The target was the cysteine proteinase inhibitor from Buddleja alternifolia.

Target sequence: MATEVISPIQGINKPYADTKDGEQKTEYGGITQIPDAQHDIHIIHLARWAVDDYNKETESSLKFKRVVSAKKQIVSGINYYIILEATDHAGHHKKTYEATVWEMNSRELLDFKELHHH

Starting minibinder sequence: SEEERQELIRILEGNLREAKRKYARRKYELEQEKKHAEKGAKIERKLKFKDYLLERFQRVIERQEAIIERLRQ

Co-folded model of the target and the binder:
């Protein structure tokens, strides 16, 4: 399985791609799906990092389980919108979260929230 | 090319305007939550985490602004 490794990105030089009606936006501005995100090593590392950062900042003990899906958006850097599953300290309740991570030379957690059925 | 560079700047500026709108909306919502919040440790921890996220978001916006400014030079 080949995965794209996205380290700290100097992303302002990435060319944008033209889009047509009916095509998903890529490159700049548009939010696009990351194919096979659940097996993408970089996305998994970002998701695990986001859970760790959440745990540290909120004094929580979520245990990261897996990536469900992810999207990316080219900005100055890259925004990743990651759907992940994690359980509490006792492992009794698996819940789904969305983490928004901005990455360039470093990483920043921009959002982390539990997704609910509504 | 210069045309490609100017188009990139236009796109990044659009994304930055969206980010600023999202930041402003989240900040306004947090201020409303604080005005209506019950006192209590659980609620205070939740609001503190939202403040933490807003501080990170603001720093990212500042970095994105600096990058666009560098592209203009």

Nothing here rests on measurement; every structure and every effect on binding was predicted.

## Mutant 1: E18F

Predicted binding after E18F was weaker than that of the starting design. E18, in the binder's first helix, had no lasting contact with the target, yet the phenylalanine mutant could not be placed on it with confidence. The contacts did not explain the loss, and the starting sequence remained the working design.

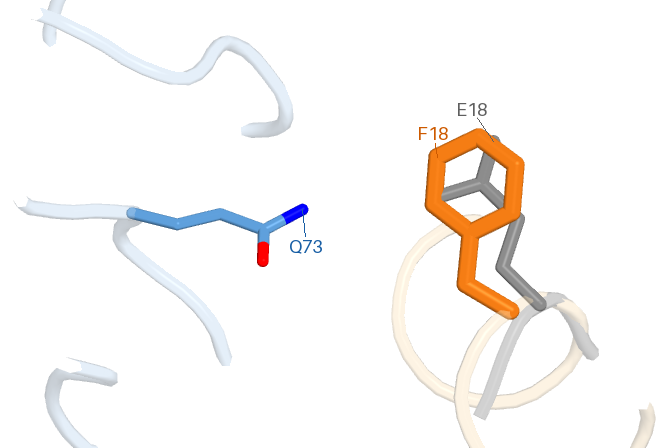
E18F near target Q73, overlaid on the earlier pose, with the old side chain gray, the new one orange and the target residue blue. Only one of the repeated predictions is pictured each time, with dashes for its possible hydrogen bonds; the discussion ignores those that don't recur across predictions.

## Mutant 2: I67T

The I67T mutant was predicted to bind less tightly than the working design. In the binder's second helix, I67 had rested against target S76 and M104; with threonine, no reliable binding arrangement emerged. The smaller side chain probably covered this loop surface too poorly, and the substitution was dropped.

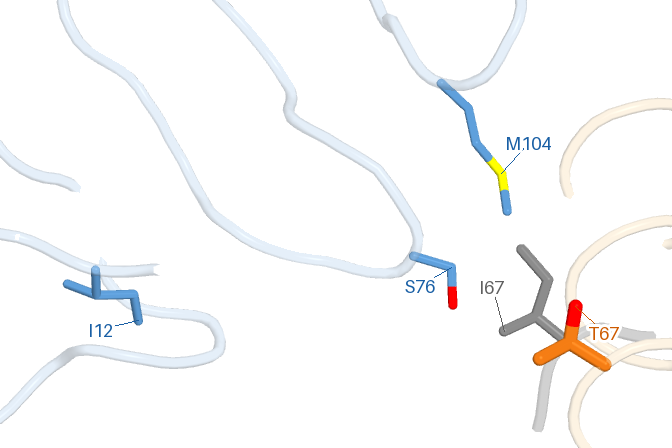
I67T with target I12, S76 and M104.

## Mutant 3: L8Y

The computed effect of L8Y was to reduce binding. L8, early in the first helix, had lain against the ring of target Y28, whereas the mutant's position was uncertain. Although aromatic rings can pair favorably, a bulky, rigid tyrosine may not have fitted where leucine did. L8 was kept.

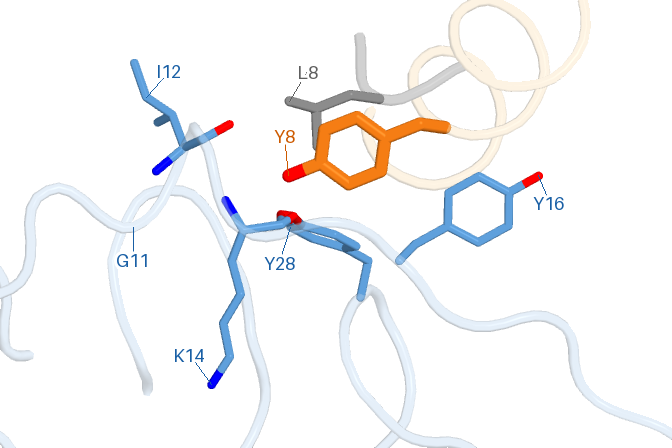
L8Y overlaid on the earlier pose, with target G11, I12, K14, Y16 and Y28.

## Mutant 4: I11N

Modelled binding was weaker after I11N. One helical turn beyond binder L8, I11 had also touched target Y28, and the asparagine mutant gave no well-defined complex. A polar amide is costly to remove from water and was probably a poor substitute for hydrocarbon against the ring. I11 stayed.

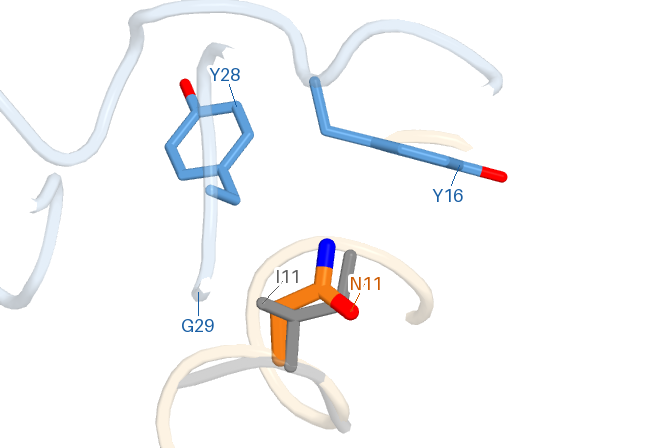
I11N overlaid on the earlier pose, with target Y16, Y28 and G29.

## Mutant 5: F57L

The complex with the F57L mutant was predicted to be less tight. F57, in the second helix, had met L110 on a target strand; with leucine, the binder's placement became doubtful. Since both side chains are nonpolar, the reach or flat shape of the ring seemed to matter, and F57 was retained.

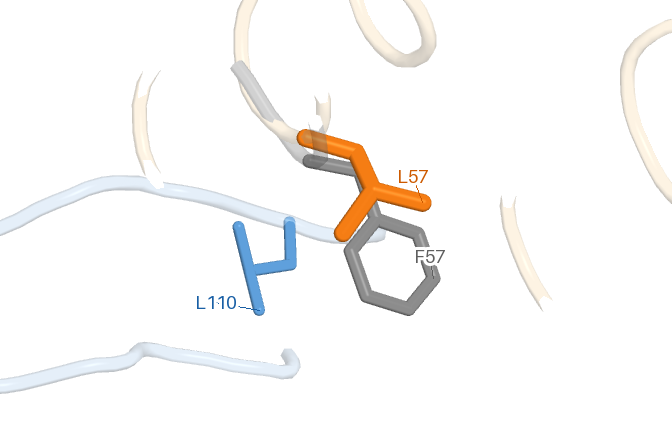
F57L beside target L110.

## Mutant 6: L12R

Relative to the working design, L12R reduced predicted binding. L12 in the first helix had made a nonpolar contact with target V75, and no dependable complex was obtained with arginine. Valine offers nothing to compensate a charge buried beside it, a plausible reason for the loss. The substitution was set aside.

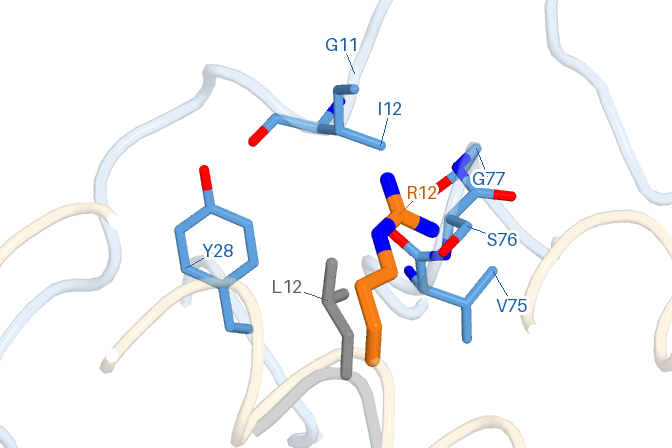
L12R overlaid on the earlier pose, with target G11, I12, Y28, V75, S76 and G77.

## Mutant 7: F49I

Binding after F49I was computed to be weaker. From the second helix, F49 had nestled between Y54, E57 and T58 of the target's helix and F112 of its sheet. The mutant lacked a clear binding mode, perhaps because a shorter, branched side chain could not span this patch. The working design was still the starting sequence.

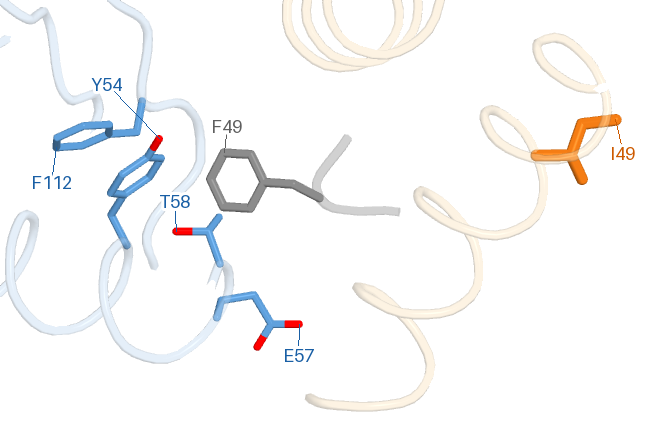
F49I overlaid on the earlier pose, with target Y54, E57, T58 and F112.

## Mutant 8: R63I

The R63I mutant was predicted to bind far more tightly than the working design. R63, in the second helix, had leaned on target W102 and formed a hydrogen bond with target S106. Isoleucine kept the tryptophan contact and gave up the hydrogen bond, while binder N15 lost its contact with target V75.

The gain therefore did not come from added contacts. A compact hydrocarbon may have covered the indole ring without the cost of immobilizing and partly desolvating a long, charged side chain. R63I entered the working design.

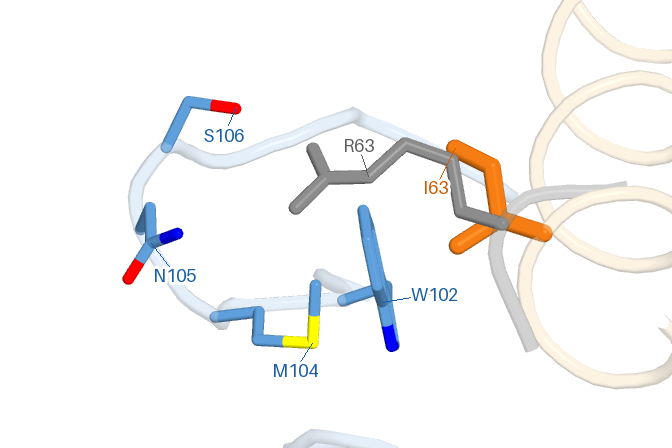
R63I with target W102, M104, N105 and S106.

## Mutant 9: Y52N

The modelled effect of Y52N was a reduction in binding. Y52 in the second helix had hydrogen-bonded to target D53 while lying against target E57; asparagine made only a hydrogen bond to E57. Binder R56 gained salt bridges to these acidic residues and a hydrogen bond to the backbone of target L109, but this apparently did not make up for the tyrosine's reach and surface. Y52 was kept.

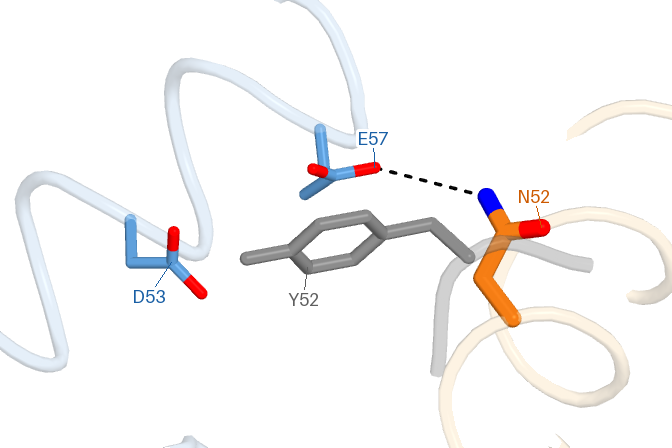
Y52N with target D53 and E57.

## Mutant 10: I67H

Predicted binding after I67H was much stronger. Histidine preserved the packing of isoleucine against target S76 and M104 and added a hydrogen bond to S76. Farther back along the second helix, binder F49 gained a contact with target L109.

Threonine, also capable of hydrogen bonding, had done poorly here in the starting design. The imidazole probably succeeded by combining a well-placed polar atom with enough bulk to cover the loops. I67H was carried forward with R63I.

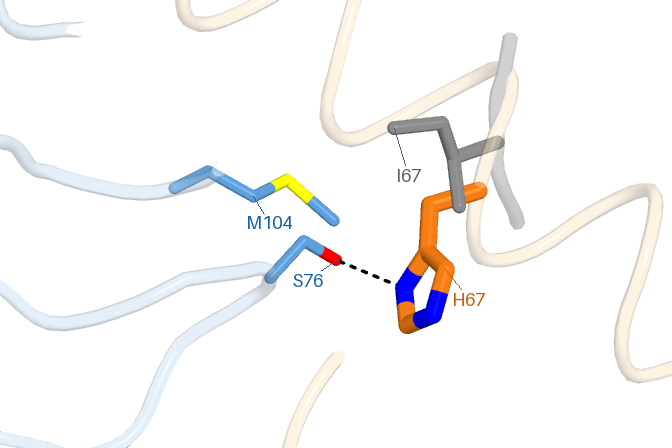
I67H with target S76 and M104.

## Mutant 11: Y52D

The Y52D mutant was expected to bind less tightly than the working design. In place of the tyrosine's hydrogen bond to target D53 and packing against target E57, aspartate brought a negative charge close to E57. Binder R56 again formed salt bridges to these acids, while binder F49 lost touch with target L109 and F112.

Repulsion probably contributed, but neutral asparagine had also fared worse, which suggested loss of the tyrosine as the common cause. The working design was unchanged.

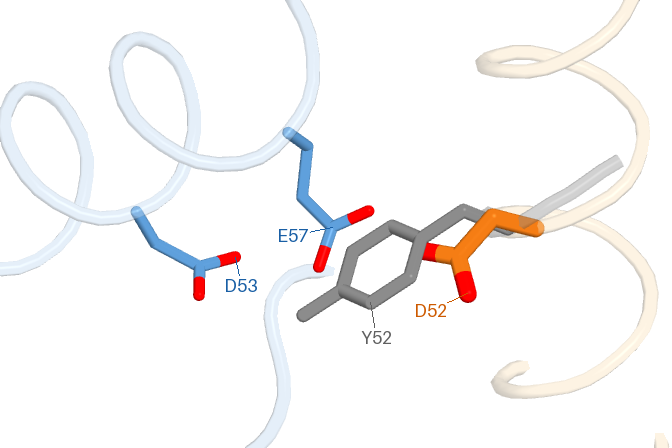
Y52D with target D53 and E57.

## Mutant 12: N15L

Relative to the working design, N15L improved predicted binding. In that design, N15 of the first helix had touched target G29 and hydrogen-bonded to the backbone of target G29 and I74. Leucine instead settled against target Y28, G29 and V75, and the binder shifted. Binder L12 now reached target Y28, binder Q64 exchanged its contact with target V75 for a hydrogen bond to the backbone of target S76, and binder L53 drew away from target L110.

Leucine appeared to extend the nonpolar stripe of binder L8, I11 and L12. Such burial can outweigh hydrogen bonds that merely replace bonds to water, although the shift may also have helped. N15L joined the working design.

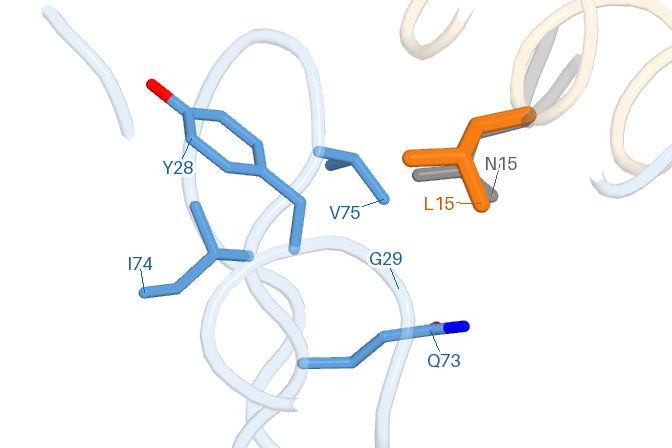
N15L with target Y28, G29, Q73, I74 and V75, the previous binder overlaid on the new pose.

## Mutant 13: I63V

Computed binding after I63V was far weaker. Valine still touched target W102 and also met target M104, but the binder moved. Binder L12 parted from target V75, binder V60 parted from target E108, and binder Q64 lost its hydrogen bond to the target S76 backbone. Binder L53 regained target L110.

Taken with the arginine result, this suggested that the position needed a nonpolar side chain of a particular size. Bringing the shorter valine up to the tryptophan may have pulled other contacts out of register. I63 was retained.

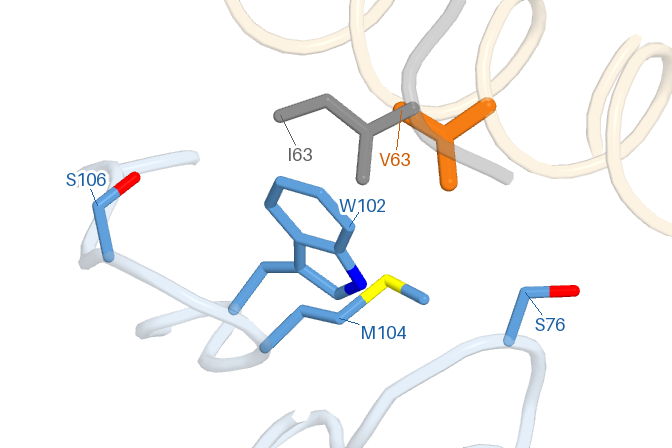
I63V with target S76, W102, M104 and S106.

## Mutant 14: E18N

The complex with the E18N mutant was predicted to be far less tight. Binder E18 still had no persistent partner on the target, yet asparagine, like phenylalanine before it, left the binding mode unresolved. The contacts again offered no explanation. Both substitutions removed a negative charge and a good helix former, so an indirect role was possible. E18 stayed.

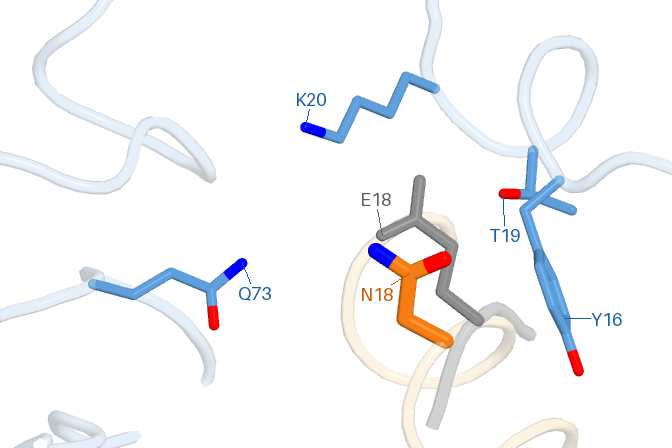
E18N overlaid on the earlier pose, with target Y16, T19, K20 and Q73.

## Mutant 15: R21A

R21A did essentially nothing to predicted binding. Neither arginine nor alanine at this first-helix position engaged the target consistently, although the binder's placement changed. The long, charged side chain seemed dispensable, but its removal brought no advantage and was not carried forward.

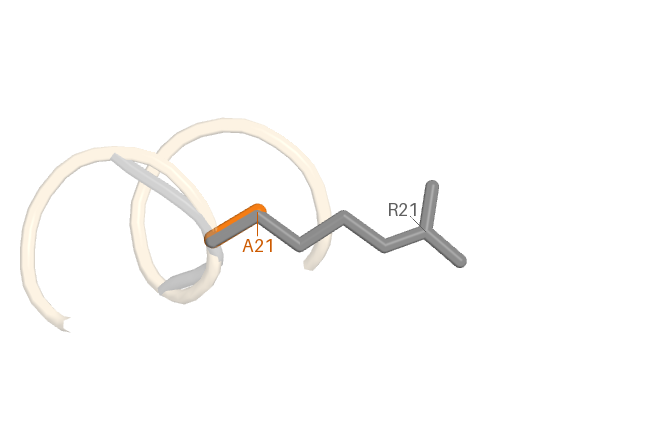
R21A, with the previous binder overlaid on the new pose and no target residue near enough to draw.

## Mutant 16: G14A

Modelled binding after G14A was about the same. The binder shifted, but neither residue made a stable contact with the target from this site in the first helix. Alanine generally favors a helix more than glycine does, yet no such benefit was evident, and the working design kept G14.

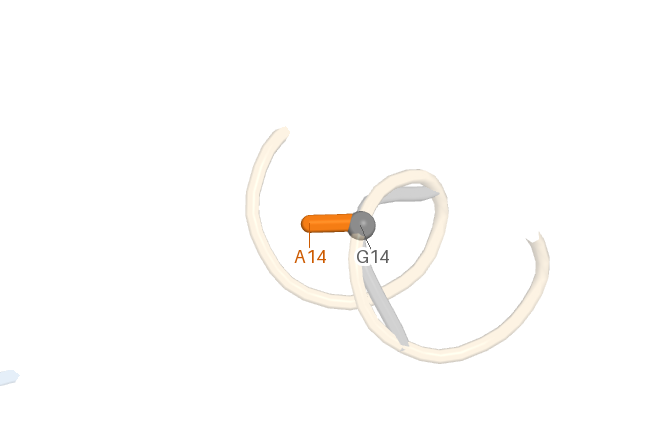
G14A, with the previous binder overlaid on the new pose and no target residue close enough to show.

## Mutant 17: R56F

The R56F mutant was predicted to bind much less tightly than the working design. R56, in the second helix, had lain along target E108 and formed a salt bridge with it; with phenylalanine, no trustworthy arrangement was found. The ring could not supply a countercharge and was probably ill suited to this acidic part of the target. R56 was retained.

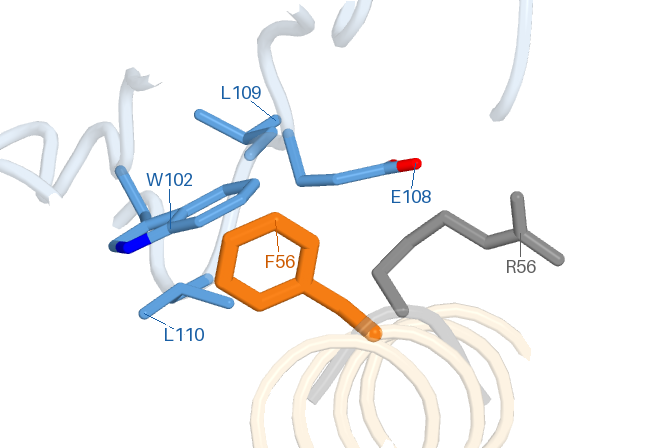
R56F overlaid on the earlier pose, with target W102, E108, L109 and L110.

## The final design and the target's preferences

The best design of the series combined N15L/R63I/I67H. It gave a confidently modelled interface and was predicted to bind far more strongly than the starting design.

Final sequence: SEEERQELIRILEGLLREAKRKYARRKYELEQEKKHAEKGAKIERKLKFKDYLLERFQRVIEIQEAHIERLRQ

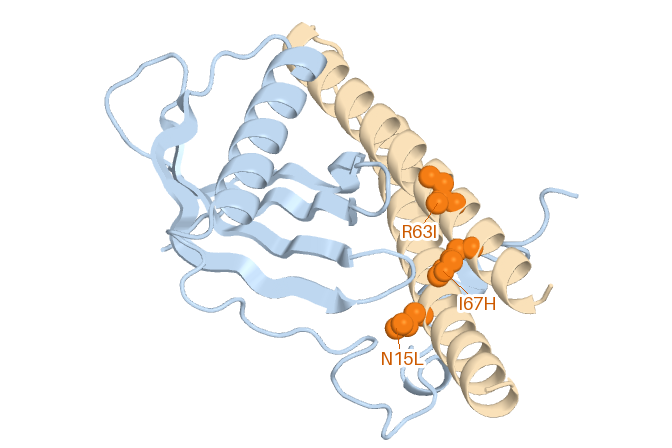
The whole final complex, with the target pale blue, the binder pale orange and the side chains of N15L/R63I/I67H as orange spheres.

On the binder's first helix, the predictions favored an aliphatic stripe of L8, I11, L12 and L15 against the target loops bearing Y28, G29 and V75. Tyrosine at 8, arginine at 12 and asparagine at 11 or 15 were all less suitable. Binder R26 paired with target D111 and the backbone of target L110, but was never varied.

On the second helix, they favored aromatic residues at 49, 52 and 57: phenylalanine between the target's helix and F112, tyrosine at target D53 and E57, and phenylalanine against target L110. Position 56 was better served by a positive charge facing target E108 than by a ring. Against target W102, isoleucine at 63 surpassed both arginine and valine, and at 67 histidine combined packing against target S76 and M104 with a hydrogen bond. Binder L53, V60 and Q64 completed this face, though no alternatives were tried.

The predictions argued against shrinking the aromatic anchors or the side chains at 63 and 67, placing an acid beside target E57, and removing the charge of binder R56. Among binder positions without steady target contact, 14 and 21 tolerated alanine, whereas E18 was best left in place.